# Mutating a minibinder against a DUF460 domain-containing protein

The target was a DUF460 domain-containing protein from an unclassified member of Candidatus Nanohaloarchaea, and the starting design was a 65-residue minibinder.

Target sequence: MNEKPLIIGIDPGNTSAVAALNLNGETEFLISRKEFSHHEIIRIIVENGYPLVIAADREEIPSTVNKIASSLGAKKFTPENDLSRRRKDKLGKGDNSHEKDAYASALHAYKSLSKQIRKINSRAETDSEKLDVARKHLLKT

Starting design: MSFSSSSPRSLVPEYADLFDSFLDFLIENAERHPNEEYYPAGDNGYEILRYLLKAEERAEEEARR

Predicted complex (target, then binder):
Amino acid sequence: MNEKPLIIGIDPGNTSAVAALNLNGETEFLISRKEFSHHEIIRIIVENGYPLVIAADREEIPSTVNKIASSLGAKKFTPENDLSRRRKDKLGKGDNSHEKDAYASALHAYKSLSKQIRKINSRAETDSEKLDVARKHLLKT
Amino acid sequence: MSFSSSSPRSLVPEYADLFDSFLDFLIENAERHPNEEYYPAGDNGYEILRYLLKAEERAEEEARR
């Protein structure tokens, strides 16, 4: 079991996608499935690390994303305004549009939180230490 | 009782069943309290789910031996 801190992006729908970045902005996983259940999404997240942040590409968090974040106690991140198609195309990565949108959500959150992430990385070396720092600084501001 | 040369499914499904059951509780509770910042199950939910996954891994390792 891996306690790696993760920044998660979720694109919900009939096909859902989940992207996970570590605190260095590197992709840990990127996956999509038709009829991707909440149970399957949460299991994959927990199998791969600790969901510090769960992000969407819309200012108003979709109910599915909100439920998953609340179930895991993750910080919810949404952009100030819905990410435009152009912005998502620029940020996105993956084999299909759903994966690209999930990835864009995660990457936007990562970039938006870059100051806090640098603080975590400068104060901690191990994943356990990073989680301790994140609980104090990321979750508060 | 019977083993095969491949074992792609959990050898000890009890932990997977517990994981799913506890997850049903977390999701259902999150649905009932959509705006509650303070939600104790949510704060500890990850740790319990992680514990169940680790317990499953240990039990599978023992069963595989």

The binder sat on the target with two helices. On helix 1, F19 lay against target R43, D20 and D24 met target H39, L23 covered target H39 and I42, and E31 paired with target K67. On helix 2, Y46, L49 and L53 gathered around target V46, while R50 reached target E3 and E56 formed a salt bridge with target R43.

All structures and binding effects here were computed, and none was measured. Each design was built on the best one so far, called the template, and compared with it.

## The two binder helices

The first mutation, K54→L, replaced a helix 2 lysine that only grazed target M1. It left predicted binding about unchanged. The leucine settled against M1, and binder Y46 picked up target E3, but a hydrophobic contact with a chain end, which is often mobile, may be worth little. The template stayed as it was.

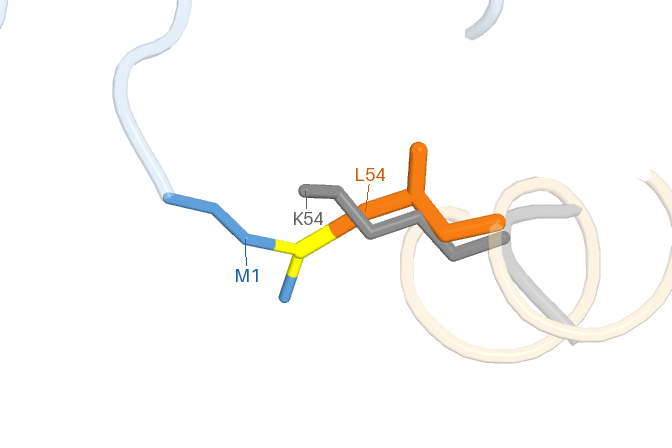
K54→L beside target M1, with the old side chain in gray, the new one in orange and target residues in blue. Dashes in these pictures mark polar contacts in a single prediction; only those that persist from model to model count as bonds in the text.

F19→Y/E57→D altered the phenylalanine lying on target R43 and a glutamate with no lasting target contact. Predicted affinity held at the template's level, and neither mutation was kept. Y19 only brushed target I42 and R43, and D57 remained free. Binder P34 gained a backbone hydrogen bond to target N66, while D20 and L53 lost their packing on target H39 and E47, respectively. These shifts may have roughly cancelled.

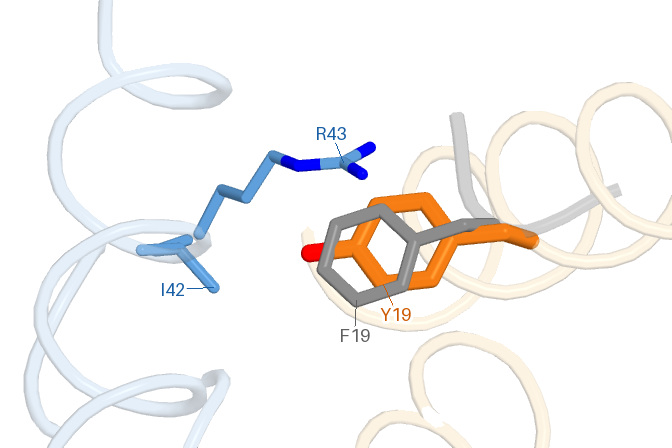
F19→Y beside target I42 and R43.

L23→E/D24→E changed the leucine covering target H39 and I42 and the aspartate hydrogen-bonded to H39. In silico, this looked like a large downgrade, and it was dropped. The binder could not be placed reliably. Burying a carboxylate against isoleucine would be costly, although lengthening the side chain at 24 could also have contributed.

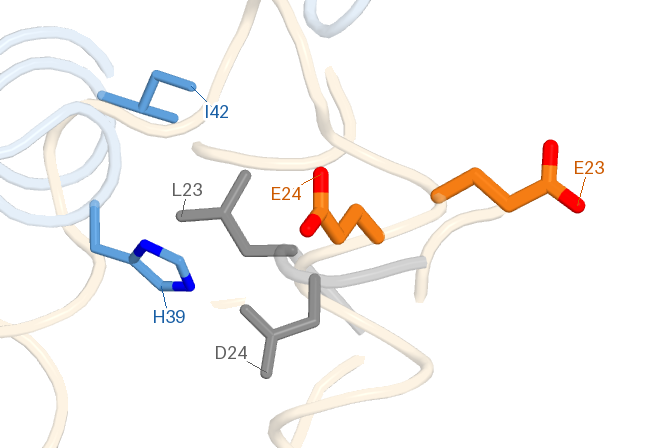
L23→E/D24→E near target H39 and I42, with the variant laid onto the template's pose.

D24→H/A30→L replaced the same aspartate, along with an alanine that lightly touched target K67, S70 and S71. The pair amounted to a predicted loss of binding and was set aside. Its pose was uncertain, so either a lost hydrogen bond at 24 or crowding at 30 remained a possible cause.

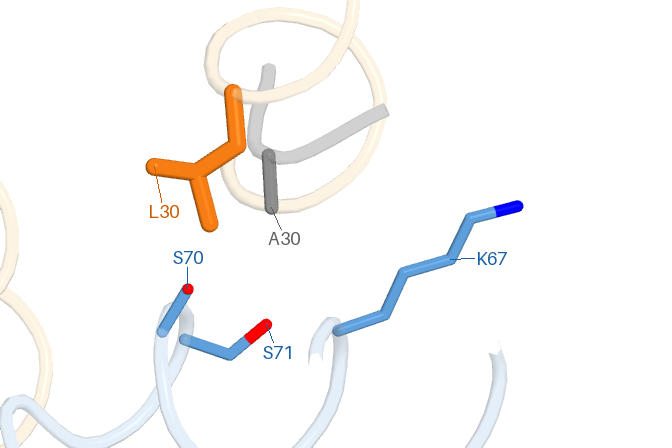
A30→L near target K67, S70 and S71.

On helix 2, L49→V/L53→T changed two leucines resting on target V46, with L53 also reaching target E47. These mutations were predicted to weaken binding greatly and were discarded. No dependable pose emerged. Valine and threonine are shorter and suit helices less well than leucine, so both the hydrophobic cover and the helix itself may have suffered.

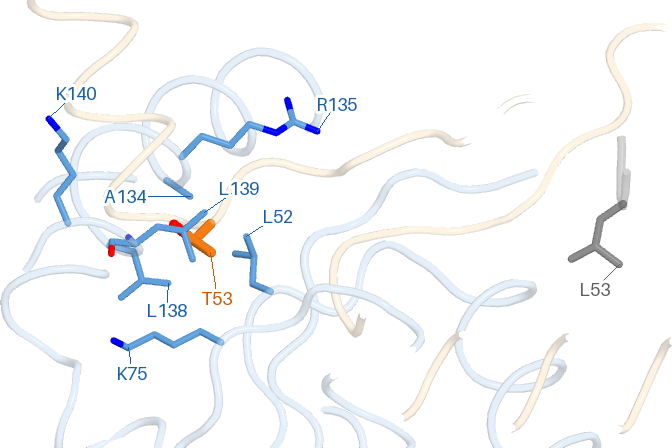
L53→T, with the variant laid onto the template's pose and target L52, K75, A134, R135, L138, L139 and K140 drawn.

## Around target K67, H39 and R43

E31→D shortened the glutamate that lay along target K67 and formed a salt bridge with it. Computed affinity stayed about level, and the template kept its glutamate. The aspartate hardly reached K67, suggesting that this charge pair added little, perhaps because water competed for both partners.

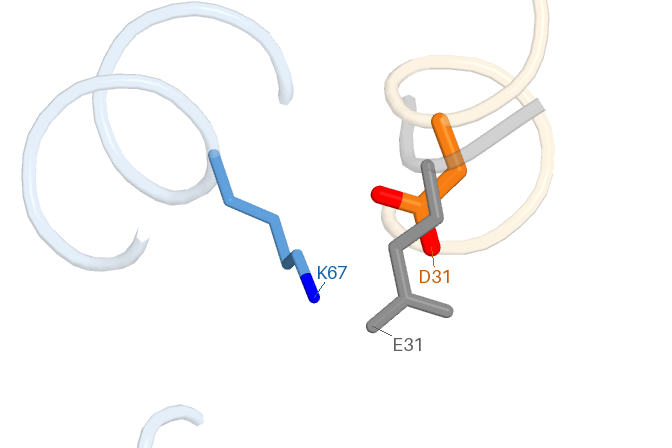
E31→D beside target K67.

I27→L/E57→R changed an isoleucine in faint contact with target H38, H39 and S71, plus the free glutamate on helix 2. The modelled design looked like a binding upgrade and became the template. L27 packed against target H38 and K67, plausibly because leucine branches farther from the backbone and fitted that surface better. R57 formed a salt bridge with target E47 but also sat near the like charge of target R43. This design alone could not divide the credit.

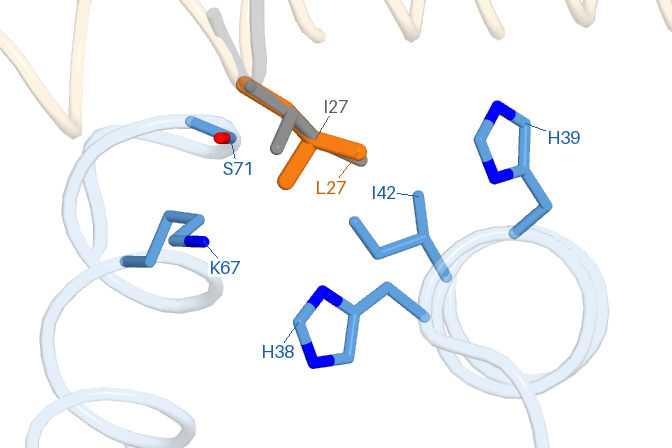
I27→L among target H38, H39, I42, K67 and S71.

R57→Q then removed the charge that sat between target E47 and R43. This was a neutral mutation for predicted binding, and R57 stayed. Glutamine made no lasting contact, so the arginine's attraction and repulsion may have offset each other. That pointed to L27 as the likelier source of the preceding gain.

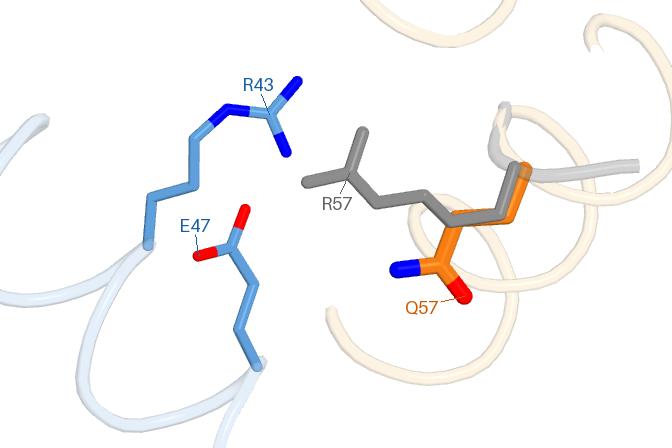
R57→Q near target R43 and E47.

L23→Q/E56→K replaced the leucine over target H39 and I42 and reversed the charge paired with target R43. Predicted binding fell sharply, and both mutations were dropped. The pose could not be established with confidence. A polar amide over I42 and a lysine facing an arginine were both plausible liabilities.

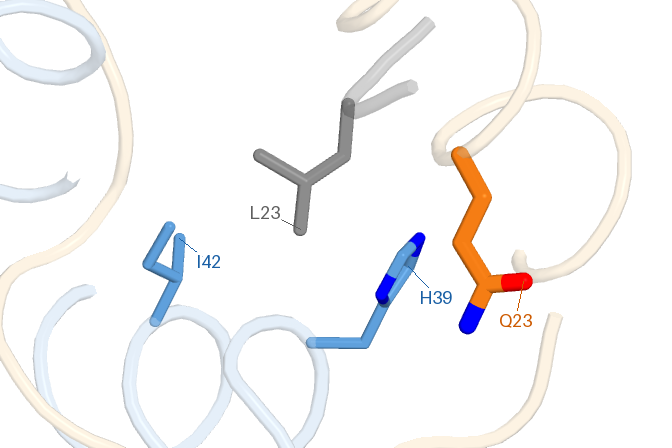
L23→Q near target H39 and I42, with the variant laid onto the template's pose.

R57→K put a different positive side chain in place of the arginine bridging to target E47 beside target R43. Computed affinity was essentially retained, and the template did not change. Lysine only skimmed E47, again suggesting that the salt bridge was dispensable.

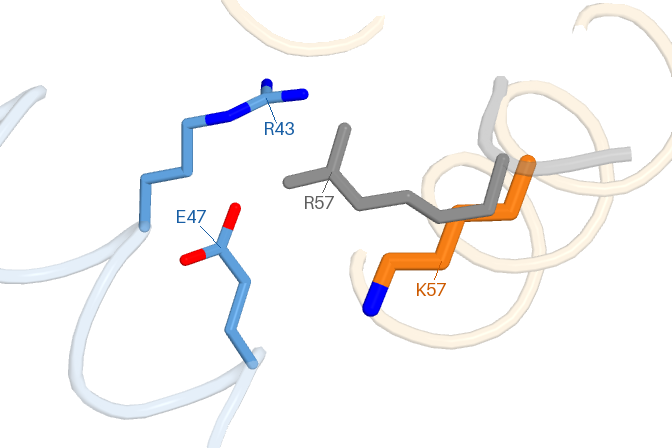
R57→K near target R43 and E47.

D20→S/L27→R changed the aspartate resting on target H39 and the leucine against target H38 and K67. In silico, the pair looked like a downgrade and was not kept. S20 barely met H39, R27 merely grazed target S71, and binder E31 lost its hold on K67. Arginine probably fitted poorly beside that lysine, though the smaller side chain at 20 may have shared the blame.

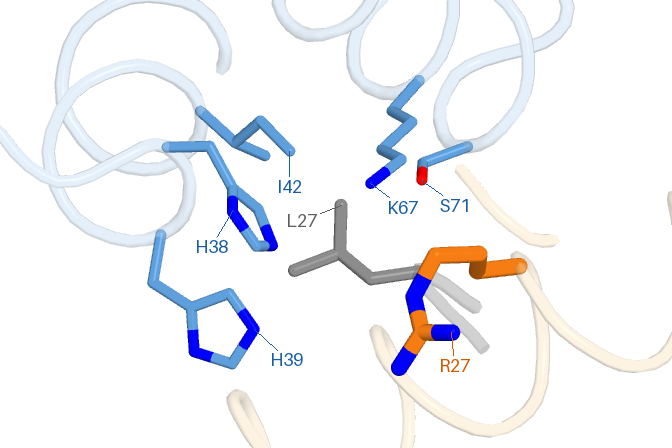
L27→R among target H38, H39, I42, K67 and S71.

## The connecting loop and its flanking helices

P40→E replaced a proline in the binder's connecting loop that had no persistent target contact. The mutation came out neutral for predicted binding and was not adopted. Glutamate made no stable contact either, and the loop apparently tolerated losing proline's rigidity.

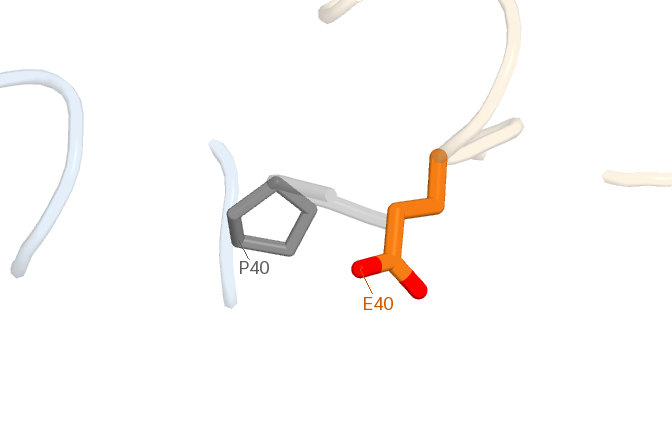
P40→E, with the old binder laid onto the new pose and no target residue near enough to draw.

R50→K changed the helix 2 arginine that, in this template, lay on target E3 and formed a salt bridge with it. The mutation strengthened predicted binding and was carried forward. K50 preserved both interactions, packed on target V46 and hydrogen-bonded to its backbone. Binder Y46 and E47 also reached target M1, while R57 lost its salt bridge. The slimmer lysine probably fitted closer to the target while supplying the same charge.

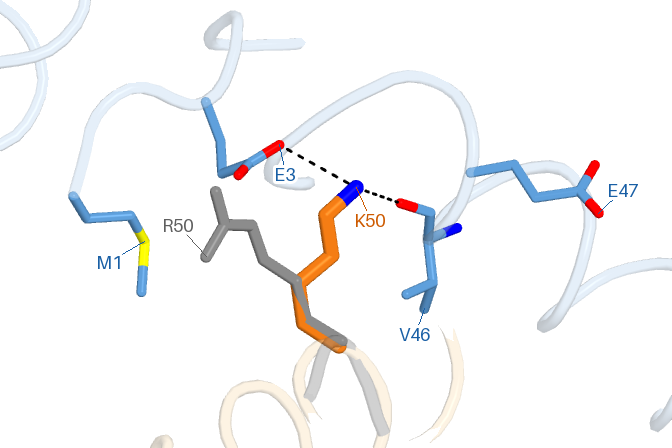
R50→K among target M1, E3, V46 and E47.

F19→Y/D43→L changed the ring on target R43 and a loop aspartate that now made a hydrogen bond to target Y50 and a salt bridge to target R135. Predicted affinity declined, so the template stood. Y19 again only brushed target I42 and R43, and L43 found no regular partner. Contacts with target M1 were reshuffled, and binder L53 left target E47. Since Y19 had been tolerated in an earlier pair, losing the aspartate's polar interactions was the likelier cause.

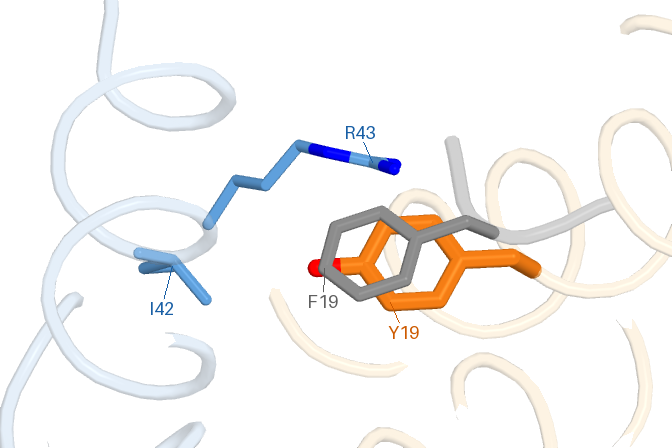
F19→Y beside target I42 and R43.

L26→A/P40→A trimmed a helix 1 leucine packed against target S71 and replaced the noncontacting loop proline. The modelled result looked like a major downgrade and was discarded. A26 scarcely touched S71, and A40 stayed clear of the target. The binder also lost the backbone hydrogen bond from P34 to target N66 and packing on target M1. Because glutamate had been tolerated at 40, suspicion fell on the missing leucine, whose bulk may have supported both the interface and the binder's fold.

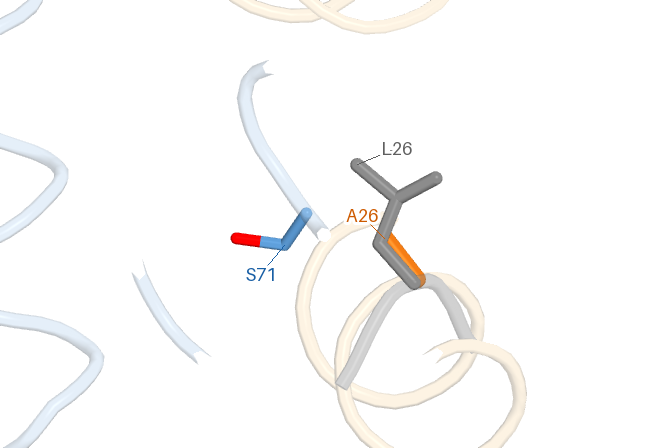
L26→A beside target S71.

D20→N/S21→A/L23→A/E47→Y changed four binder residues. D20 had rested on target H39, S21 had no regular contact, L23 had covered target H39 and I42, and binder E47 had touched target M1. Together they made a predicted upgrade and became the template.

The pose shifted. Y47 packed against target E3 and Y50 and hydrogen-bonded to target E3 and R135, a good use of tyrosine's ring and hydroxyl. N20 stayed on H39 and added a backbone hydrogen bond, while A21 remained free. A23 only lightly touched H39 and I42, but binder F19 now packed on I42 and D24 on H39. Binder K50 and K54 lost salt bridges to E3. No mutation could be credited alone, but the earlier losses involving position 23 now looked more consistent with unwanted polarity than with a strict need for leucine.

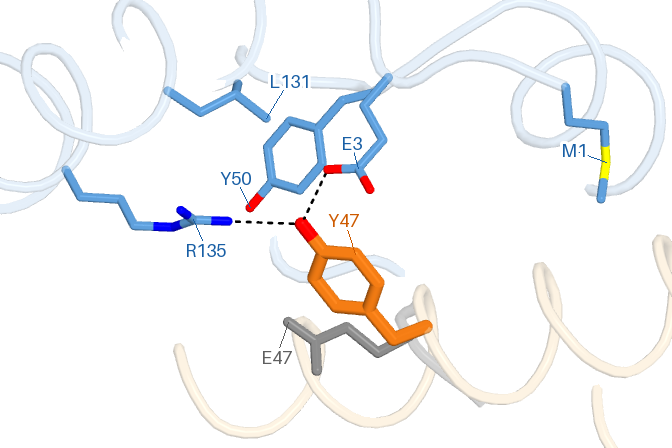
E47→Y among target M1, E3, Y50, L131 and R135.

## Around target Y50, G73 and R43

Y46→S removed a binder ring that lay across target V46, G49, Y50, P51 and L72 and hydrogen-bonded to the G49 backbone. Predicted binding weakened, and the tyrosine was kept. Serine still touched Y50 and found a hydrogen bond to the L72 backbone, while binder K50 picked up target G49 and Y50. Binder E37, however, lost its links to target K75 and K76. The new contacts apparently could not replace the ring's broad coverage.

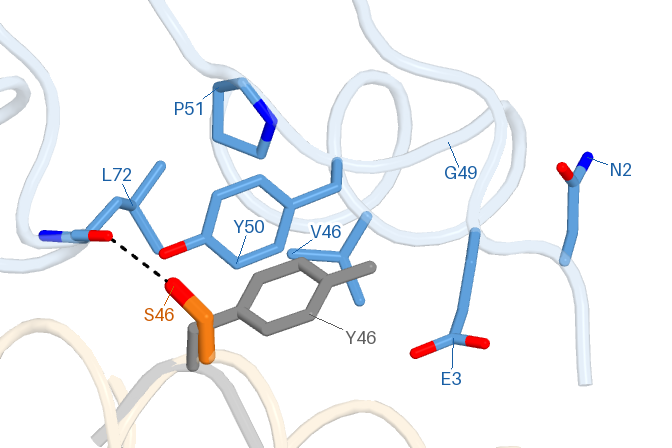
Y46→S among target N2, E3, V46, G49, Y50, P51 and L72.

Y38→Q/G42→T changed a loop tyrosine resting on target G73 and L139 and a glycine that skimmed target S70 through G73. Computed affinity improved, and both mutations were carried forward. Q38 had no lasting contact and T42 only grazed target L72 and G73, so their own contacts did not explain the gain. Elsewhere, binder A23 settled onto target H39 and I42 and L27 onto target H38, while N20, A30 and E31 gave up contacts. The altered loop may have reseated helix 1.

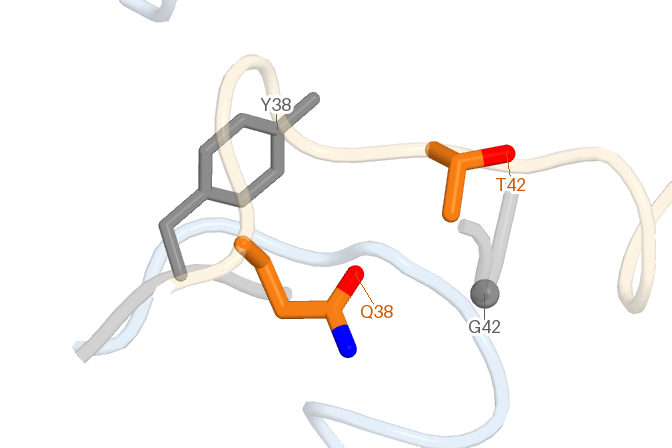
Y38→Q/G42→T, with the old binder laid onto the new pose and no target residue near enough to draw.

E56→L/R65→Q replaced the glutamate paired with target R43 and the binder's terminal arginine, which had no stable contact. In silico, this looked like a downgrade, and it was not adopted. Neither new residue engaged the target. Binder E31 regained packing on target K67, but Y46 lost target L72. The missing salt bridge was the likelier cause, although it was not tested alone.

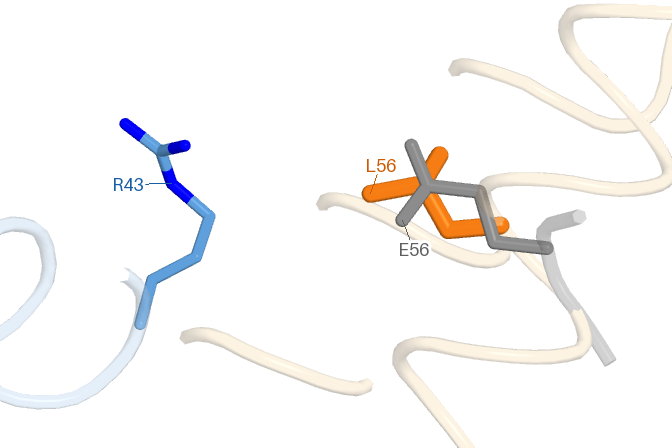
E56→L near target R43.

## What this target wants from a binder

The best design carried D20→N/S21→A/L23→A/I27→L/Y38→Q/G42→T/E47→Y/R50→K/E57→R. It was predicted to bind far better than the start, with a confidently modelled interface.

Final design: MSFSSSSPRSLVPEYADLFNAFADFLLENAERHPNEEQYPATDNGYYILKYLLKAERRAEEEARR

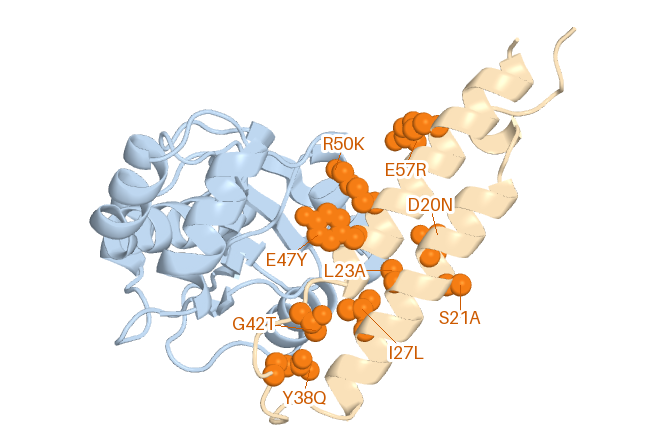
The final complex, with the target in pale blue, the binder in pale orange and side chains that differ from the start as orange spheres.

On helix 1, the predictions favored a nonpolar face: an aromatic ring at 19 over target I42 and R43, alanine or leucine at 23 over target H39 and I42, leucine at 26 against target S71, and leucine at 27 among target H38, I42, K67 and I68. Binder N20 and D24 supplied polar partners for target H39.

On helix 2, they favored tyrosine at 46 across target V46, P51 and L72, leucines at 49 and 53 on target V46, and lysine at 50 reaching the target backbone. The best design also used tyrosine at 47 to link target E3, Y50 and R135. Acidic residues at binder 43 and 56, facing target R135 and R43 respectively, appeared worth keeping, whereas binder 31, 40, 54 and 57 tolerated the single mutations tried.

The predictions argued against replacing Y46 with serine. With less certainty, because the mutations came in pairs, they also argued against long polar side chains at 23, arginine at 27, shortening the leucines at 26, 49 and 53, and combining a bulkier residue at 30 with loss of D24.